The target is a lipocalin-like domain-containing protein from the Flavobacteriaceae, and the binder is a nanobody. The site spans several of the target's strands and neighboring loops, mixing aromatic side chains with polar and acidic ones.

Target sequence: MKNYLRPFLLVIVFVSCSNNDDDIDNQLVGSWNWLESSGGIAGSTTTPTSTGNTISVVISTNSLKQFTNGNLTFETNYTIEVRKSEIFGGQREMIIYENGFKQSFERKGNKLILYGECNDCFQSEYEKG

Starting nanobody: DVQLVESGGGLVHPGGSLRLSCAASGRTLSILAMGWFRQAPGKDREFVAAINWGAGSTYYADSVQGRFTISRDNDKNSVYLQMNSLKPEDTAVYYCAALSFWGSPGKEEYADYWGRGTQVTVSS

Folding the sequences together gives this model.
Amino acid sequence: MKNYLRPFLLVIVFVSCSNNDDDIDNQLVGSWNWLESSGGIAGSTTTPTSTGNTISVVISTNSLKQFTNGNLTFETNYTIEVRKSEIFGGQREMIIYENGFKQSFERKGNKLILYGECNDCFQSEYEKG
Amino acid sequence: DVQLVESGGGLVHPGGSLRLSCAASGRTLSILAMGWFRQAPGKDREFVAAINWGAGSTYYADSVQGRFTISRDNDKNSVYLQMNSLKPEDTAVYYCAALSFWGSPGKEEYADYWGRGTQVTVSS
């Protein structure tokens, strides 16, 4: 006779102490729909309406895939490293892609903003899908 | 690795037109953008035009804005440069480049792959 139906209310706090701002996986991992990009040569803004294309990005723990109009068009692995940011002016966590390109990022609710870390780089805004 | 093959260069009179093509093969899922640079004799290689592989947005050097049009065909892994109103100053070897980053397309140090180049000559 097994006699351990006593409920242990084990409050396992799955810590992350993460609110979304503190946990990189919670900030980045997911499916993202492209809203706009701005910057670059001439400081222009592009959108799905202006280009006639839809972009979605699926970010996993260590990889990223980009789909254009539902078709896979780009993929890479990435790591997160702390580096000096040209965009934010101090040390911060950044996405480092296989080719060495770097992006800093900012999560604001259901929006994700990726900032290319070079002069005249683009910033790109996404909405959680 | 990615290989790039240009075609369409040639000799034209001032005011004429040419269309360059560049076909990419190999690991094309590593490409974020493609574009064209050019080098005239005795000068540094300079940016001409680029197109984002996914979004299709385009970027042009000031010297060619309004005269050149870059386009793409993702099914053929190809980009095209329609060059109209050609001037003697456009004479150069034109290089196709593939860029594997999310940065500014105007800097050649961000191009990971290059074609061999195709000569464009604009002369009377």

Every structure and outcome here comes from a model's prediction, not from an experiment. Residues are numbered sequentially along each chain, with no antibody numbering scheme.

At the start, the nanobody's CDR1 loop lies along the target strand from Leu72 to Glu75. CDR2 reaches the target's Trp34, Thr46, Thr51, Asn53 and Phe122, while CDR3 meets its Asn99, Phe101, Gln103, Cys118 and Asp120. Both chains have a phenylalanine at position 101.

## Mutant 1: L32V

The binder's Leu32, in CDR1, rests against the target's Phe74. Carrying L32V, the complex is predicted to be about as stable as the starting one. Valine still reaches Phe74, so a shorter hydrophobic side chain seems sufficient. The starting design stays.

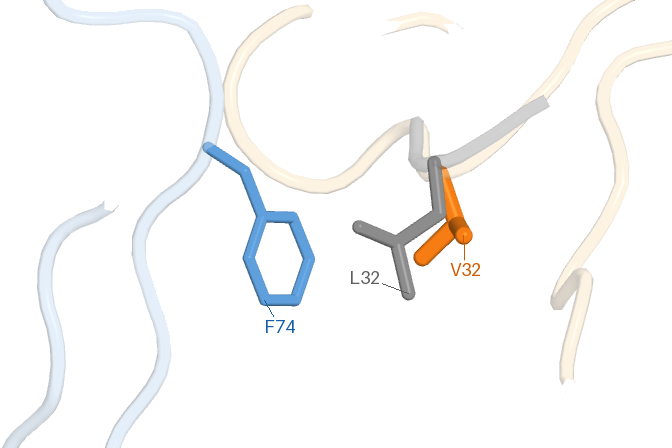
L32V beside the target's Phe74, with the old side chain in gray, the new one in orange and target residues in blue. Each close-up shows one of several predicted models, with close polar atoms joined by dashes; the text goes by what most predictions agree on, which may be fewer bonds.

## Mutant 2: W102D, S104T, G106S, Y110L

In CDR3, Trp102 touches the target's Gln103, Ser104 its Asp120 and Tyr110 its Cys118, while Gly106 grazes its Ile41. With all four substituted, the binder is a stronger predicted hit and becomes the best design so far.

Asp102 now lies against the target's Phe101 and Thr104 against its Ile41, and they form backbone-to-backbone hydrogen bonds with Phe122 and Asp120, respectively. Ser106 also hydrogen-bonds to Asp120. Leu110 makes no steady contact, but the binder's Phe101 gains the target's Cys118 and Cys121. Strand-like backbone pairing may explain the gain, though no single substitution can take the credit.

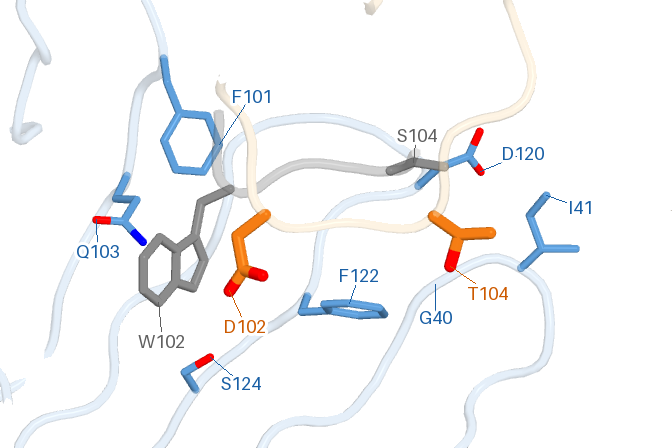
W102D and S104T near the target's Ile41, Phe101, Gln103, Asp120 and Phe122.

## Mutant 3: L29H

Leu29, in CDR1, lies along the target's Leu72, Thr73, Phe74 and Glu75, pairing backbones with Glu75. Introduced into the best design so far, L29H sharply loosens predicted binding and is dropped. No reliable pose emerges. Histidine's flat, polar ring probably fits this patch less well than leucine's greasy branches.

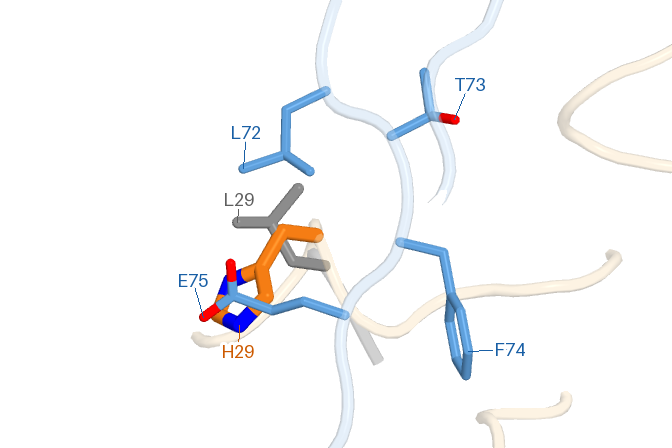
L29H overlaid on the earlier pose, beside the target's Leu72 to Glu75.

## Mutant 4: S100N, T104R, L110Y

In CDR3, Ser100 hydrogen-bonds to the target's Asn99, Thr104 touches its Ile41 and pairs with its Asp120, and Leu110 has no steady partner. This variant looks like a better binder in the prediction, and all three substitutions carry forward.

Asn100 keeps a backbone hydrogen bond to Asn99, and Arg104 keeps the pairing with Asp120 without forming a salt bridge. The restored Tyr110 leans on Asp120 and hydrogen-bonds to it, which leucine's side chain cannot do. The binder's Phe101 reaches that aspartate too, so fuller engagement of Asp120 is a plausible reason.

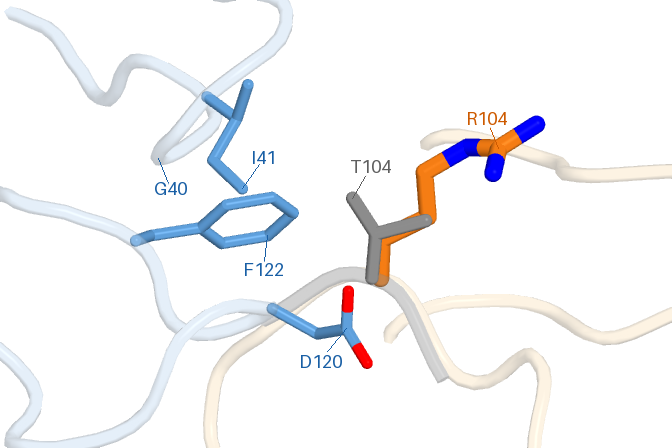
T104R near the target's Gly40, Ile41, Asp120 and Phe122.

## Mutant 5: N100S, R104N, S106G

The binder's Asn100 contacts the target's Asn99, while Arg104 pairs with its Asp120 and Ser106 brushes it. This set is predicted to underperform the best design so far and is not kept.

Ser100 and Asn104 preserve the backbone bonds, and Asn104 adds packing against Asp120, but Gly106 and the binder's Phe101 lose touch with it. Removing a positive charge near an aspartate, or making the loop more flexible, could contribute.

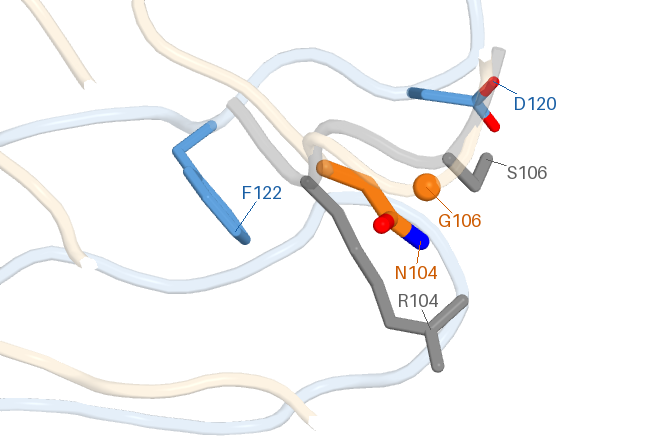
R104N and S106G near the target's Asp120 and Phe122.

## Mutant 6: L32Y, G54S, A55G, R104G

Leu32 touches the target's Phe74, and Arg104 pairs with its Asp120. In CDR2, Gly54 skims the target's Asn53, Ile55, Gln66 and Thr68, while Ala55 rests on its Trp34 and makes a backbone hydrogen bond to Asn53. Judged against the best design so far, these substitutions greatly diminish predicted binding and are discarded. The model cannot place the binder with confidence, and changes in all three loops obscure the cause.

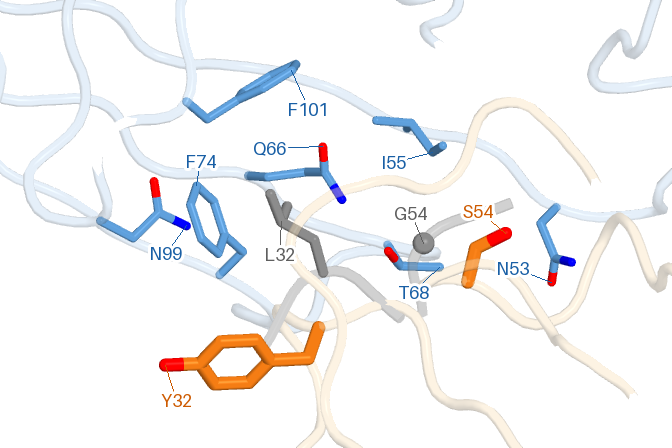
L32Y and G54S overlaid on the earlier pose, near the target's Asn53, Gln66, Thr68 and Phe74.

## Mutant 7: L32F, N100G, G103L

Leu32 meets the target's Phe74, Asn100 meets its Asn99, and Gly103 lightly touches its Asp120, Cys121 and Phe122. With these substitutions, the modelled complex appears far less stable, so none is kept. There is no dependable pose. Gly103 sits between the two backbone-pairing residues, where leucine may not fit, and phenylalanine could crowd position 32.

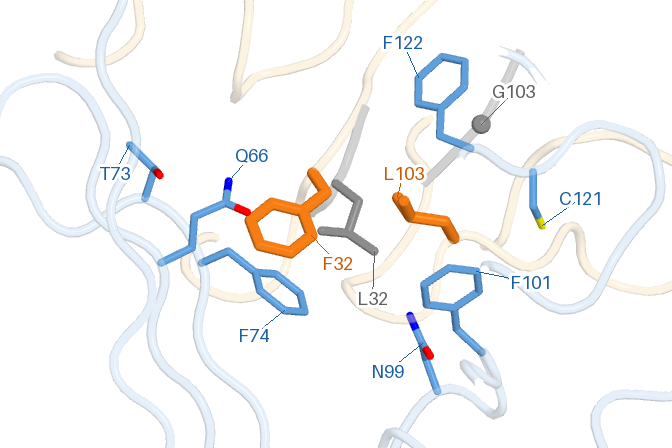
G103L and L32F overlaid on the earlier pose, near the target's Phe74, Phe101, Cys121 and Phe122.

## Mutant 8: L29F, L32Y, D102V, E109G

Leu29 and Leu32 cover the target's Leu72 to Glu75, Asp102 touches its Phe101 and pairs with its Phe122, and Glu109 has no steady contact. This mutant is a far weaker predicted hit and is set aside.

The binder adopts a different pose. Neither new aromatic holds the target, and Gly109 only grazes its Asn53. Val102 lands on the target's Leu64 and Phe74, with a backbone hydrogen bond to Gln66. The bulkier CDR1 may no longer fit its strand.

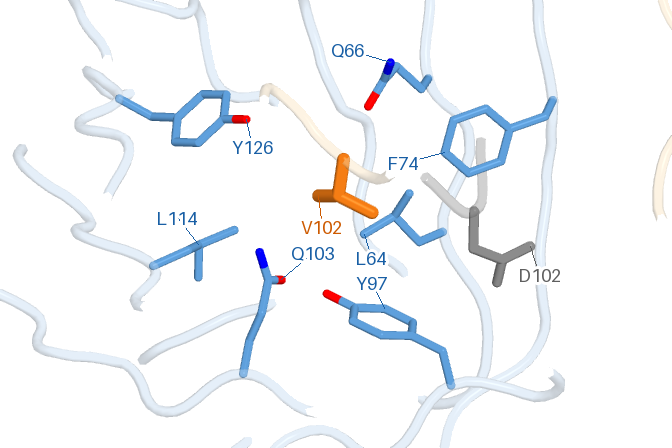
D102V near the target's Leu64, Gln66 and Phe74, with the old binder overlaid on the new pose.

## Mutant 9: N52R, D102A, Y110N

CDR2's Asn52 brushes the target's Phe122, Asp102 pairs with that same residue, and Tyr110 hydrogen-bonds to its Asp120. Together, these substitutions sharply loosen predicted binding and are rejected. No trustworthy pose remains. Arginine might crowd Phe122, or asparagine might fall short of Asp120.

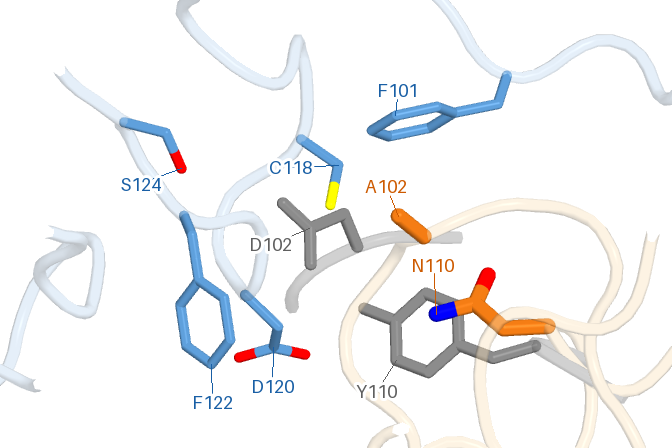
D102A and Y110N overlaid on the earlier pose, near the target's Phe101, Asp120 and Phe122.

## Mutant 10: L32G

This substitution removes the binder side chain that touches the target's Phe74. The variant looks like a far worse binder in the prediction, and Leu32 stays. The pose becomes uncertain. Since valine was tolerated in the starting design, the position probably needs some hydrophobic bulk, which glycine lacks.

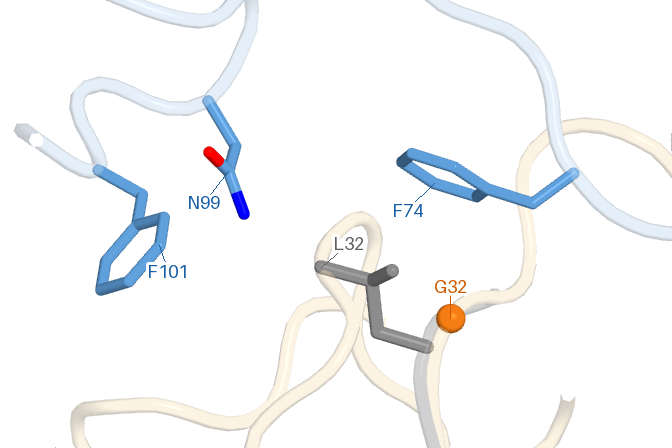
L32G near the target's Phe74, Asn99 and Phe101.

## Mutant 11: L29S

Leu29 spans the target's Leu72 to Glu75. L29S is predicted to underperform the best design so far by a wide margin and is dropped. The model finds no convincing placement. Serine could still pair backbones with Glu75, so this result, like the histidine one, suggests that leucine's hydrophobic fit matters.

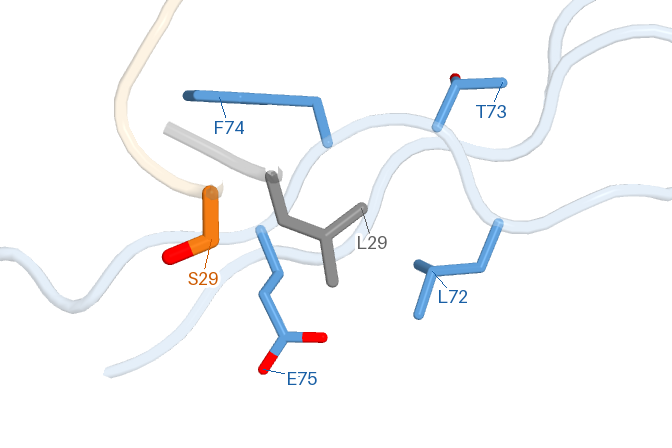
L29S beside the target's Leu72, Thr73, Phe74 and Glu75.

## Mutant 12: A55G, S57N, N100S, S106L

Ala55 sits on the target's Trp34 and Asn100 on its Asn99, while Ser57 and Ser106 lightly touch its Thr46 and Asp120, respectively. Against the best design so far, this set greatly reduces predicted binding and goes no further. With four changes and no reliable pose, the cause is unresolved.

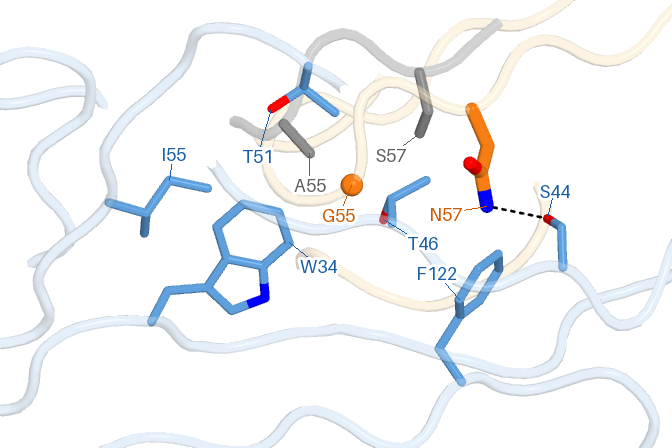
A55G and S57N near the target's Trp34, Thr46 and Thr51.

## Mutant 13: A55G

Ala55 offers a methyl group to the target's Trp34 and a backbone hydrogen bond to its Asn53. Carrying A55G alone, the complex is predicted to be far less stable, so alanine stays. The pose is again unreliable. Glycine probably both sacrifices the packing and makes CDR2 floppier, which could be enough to explain mutants 6 and 12.

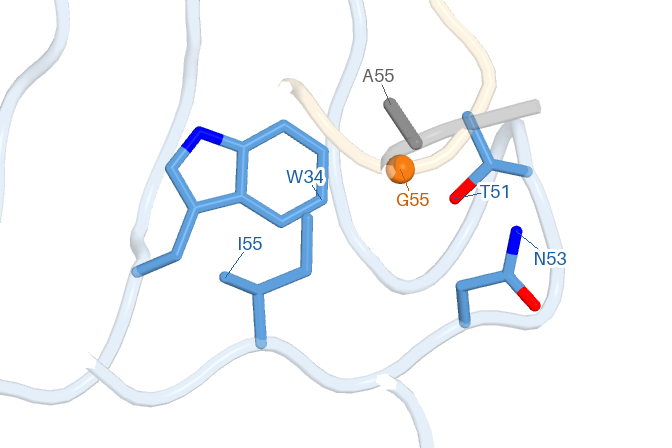
A55G near the target's Trp34, Thr51, Asn53 and Ile55.

## Mutant 14: I31S, G56A, D102L, Y110V

CDR1's Ile31 skims the target's Thr73 and Phe74, and CDR2's Gly56 its Asn53. Asp102 pairs with the target's Phe122, and Tyr110 bonds to its Asp120. The mutant is a far weaker predicted hit and is discarded. It has no credible pose. Valine cannot replace tyrosine's hydrogen bond, but any of the four changes could contribute.

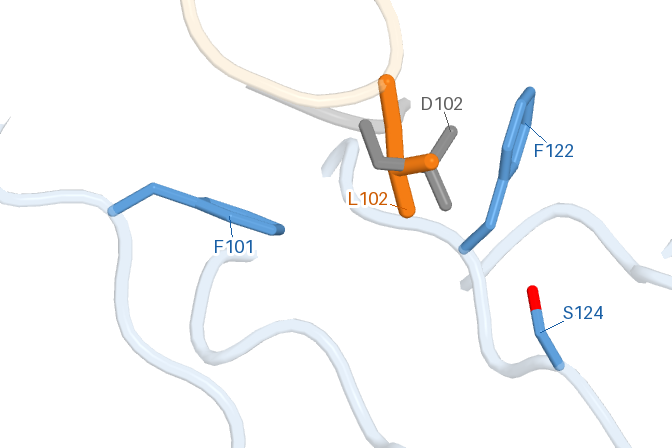
D102L overlaid on the earlier pose, near the target's Phe101, Phe122 and Ser124.

## Mutant 15: A55G, N100S, R104F

Ala55, Asn100 and Arg104 contact the target's Trp34, Asn99 and Asp120, respectively. Built into the best design so far, these substitutions sharply weaken predicted binding and are not kept. No pose is well supported. A55G does this by itself, so we learn little about the other two.

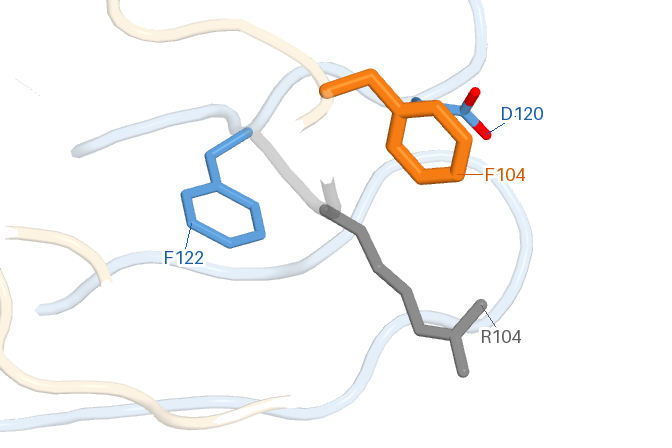
R104F overlaid on the earlier pose, near the target's Asp120 and Phe122.

## Mutant 16: F101L

The binder's Phe101, in CDR3, lies against the target's Phe101, Cys118, Asp120 and Cys121. The F101L variant looks like a better binder in the prediction and is kept.

Leucine retains those partners except Cys118. The binder's Ser57 settles onto the target's Thr46, while Asn100 loses its backbone bond to Asn99. A smaller hydrophobic side chain may let the binder seat better, though the contacts alone do not explain the gain.

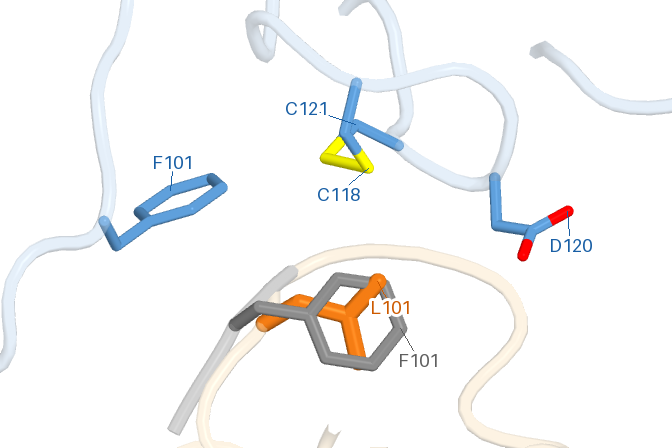
F101L among the target's Phe101, Cys118, Asp120 and Cys121.

## What the predictions favor

Mutant 16 is the best design overall, with a confidently modelled interface and far better predicted binding than the start. It carries S100N, F101L, W102D, S104R and G106S, all in CDR3.

Final nanobody: DVQLVESGGGLVHPGGSLRLSCAASGRTLSILAMGWFRQAPGKDREFVAAINWGAGSTYYADSVQGRFTISRDNDKNSVYLQMNSLKPEDTAVYYCAALNLDGRPSKEEYADYWGRGTQVTVSS

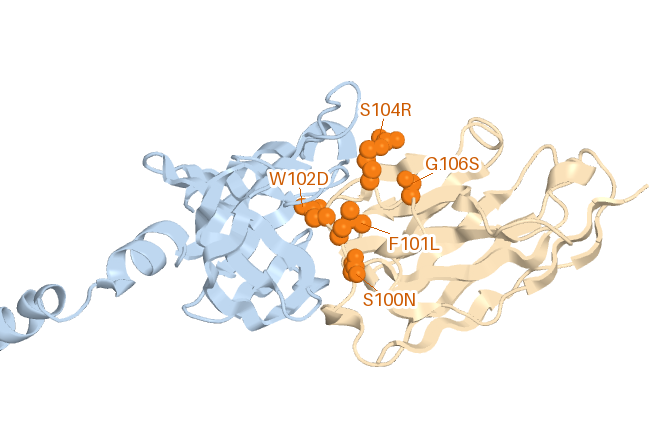
The final complex, with the target in pale blue, the binder in pale orange and side chains that differ from the start as orange spheres.

The clearest preferences come from single substitutions. The predictions favor leucine at binder position 29 along the target's Leu72 to Glu75, leucine or valine at 32 against its Phe74, alanine at 55 against its Trp34, and leucine over phenylalanine at 101 between its Phe101 and Cys121.

They also favor a CDR3 whose Asp102 and Arg104 pair backbones with the target's Phe122 and Asp120, with Tyr110 hydrogen-bonding to Asp120, although these residues were only tested in groups. In the final model, the binder's unchanged Lys107 and Arg27 add salt bridges to the target's Asp120 and Glu98, respectively.

The choices to avoid are histidine or serine at 29 and glycine at 32 or 55. Aromatics at 29 or 32 and hydrophobic replacements for Asp102 are also suspect, but they appeared only alongside other changes. Overall, the predictions favor compact aliphatic side chains against this target's hydrophobic patches, and hydrogen-bond donors and positive charge around its Asp120.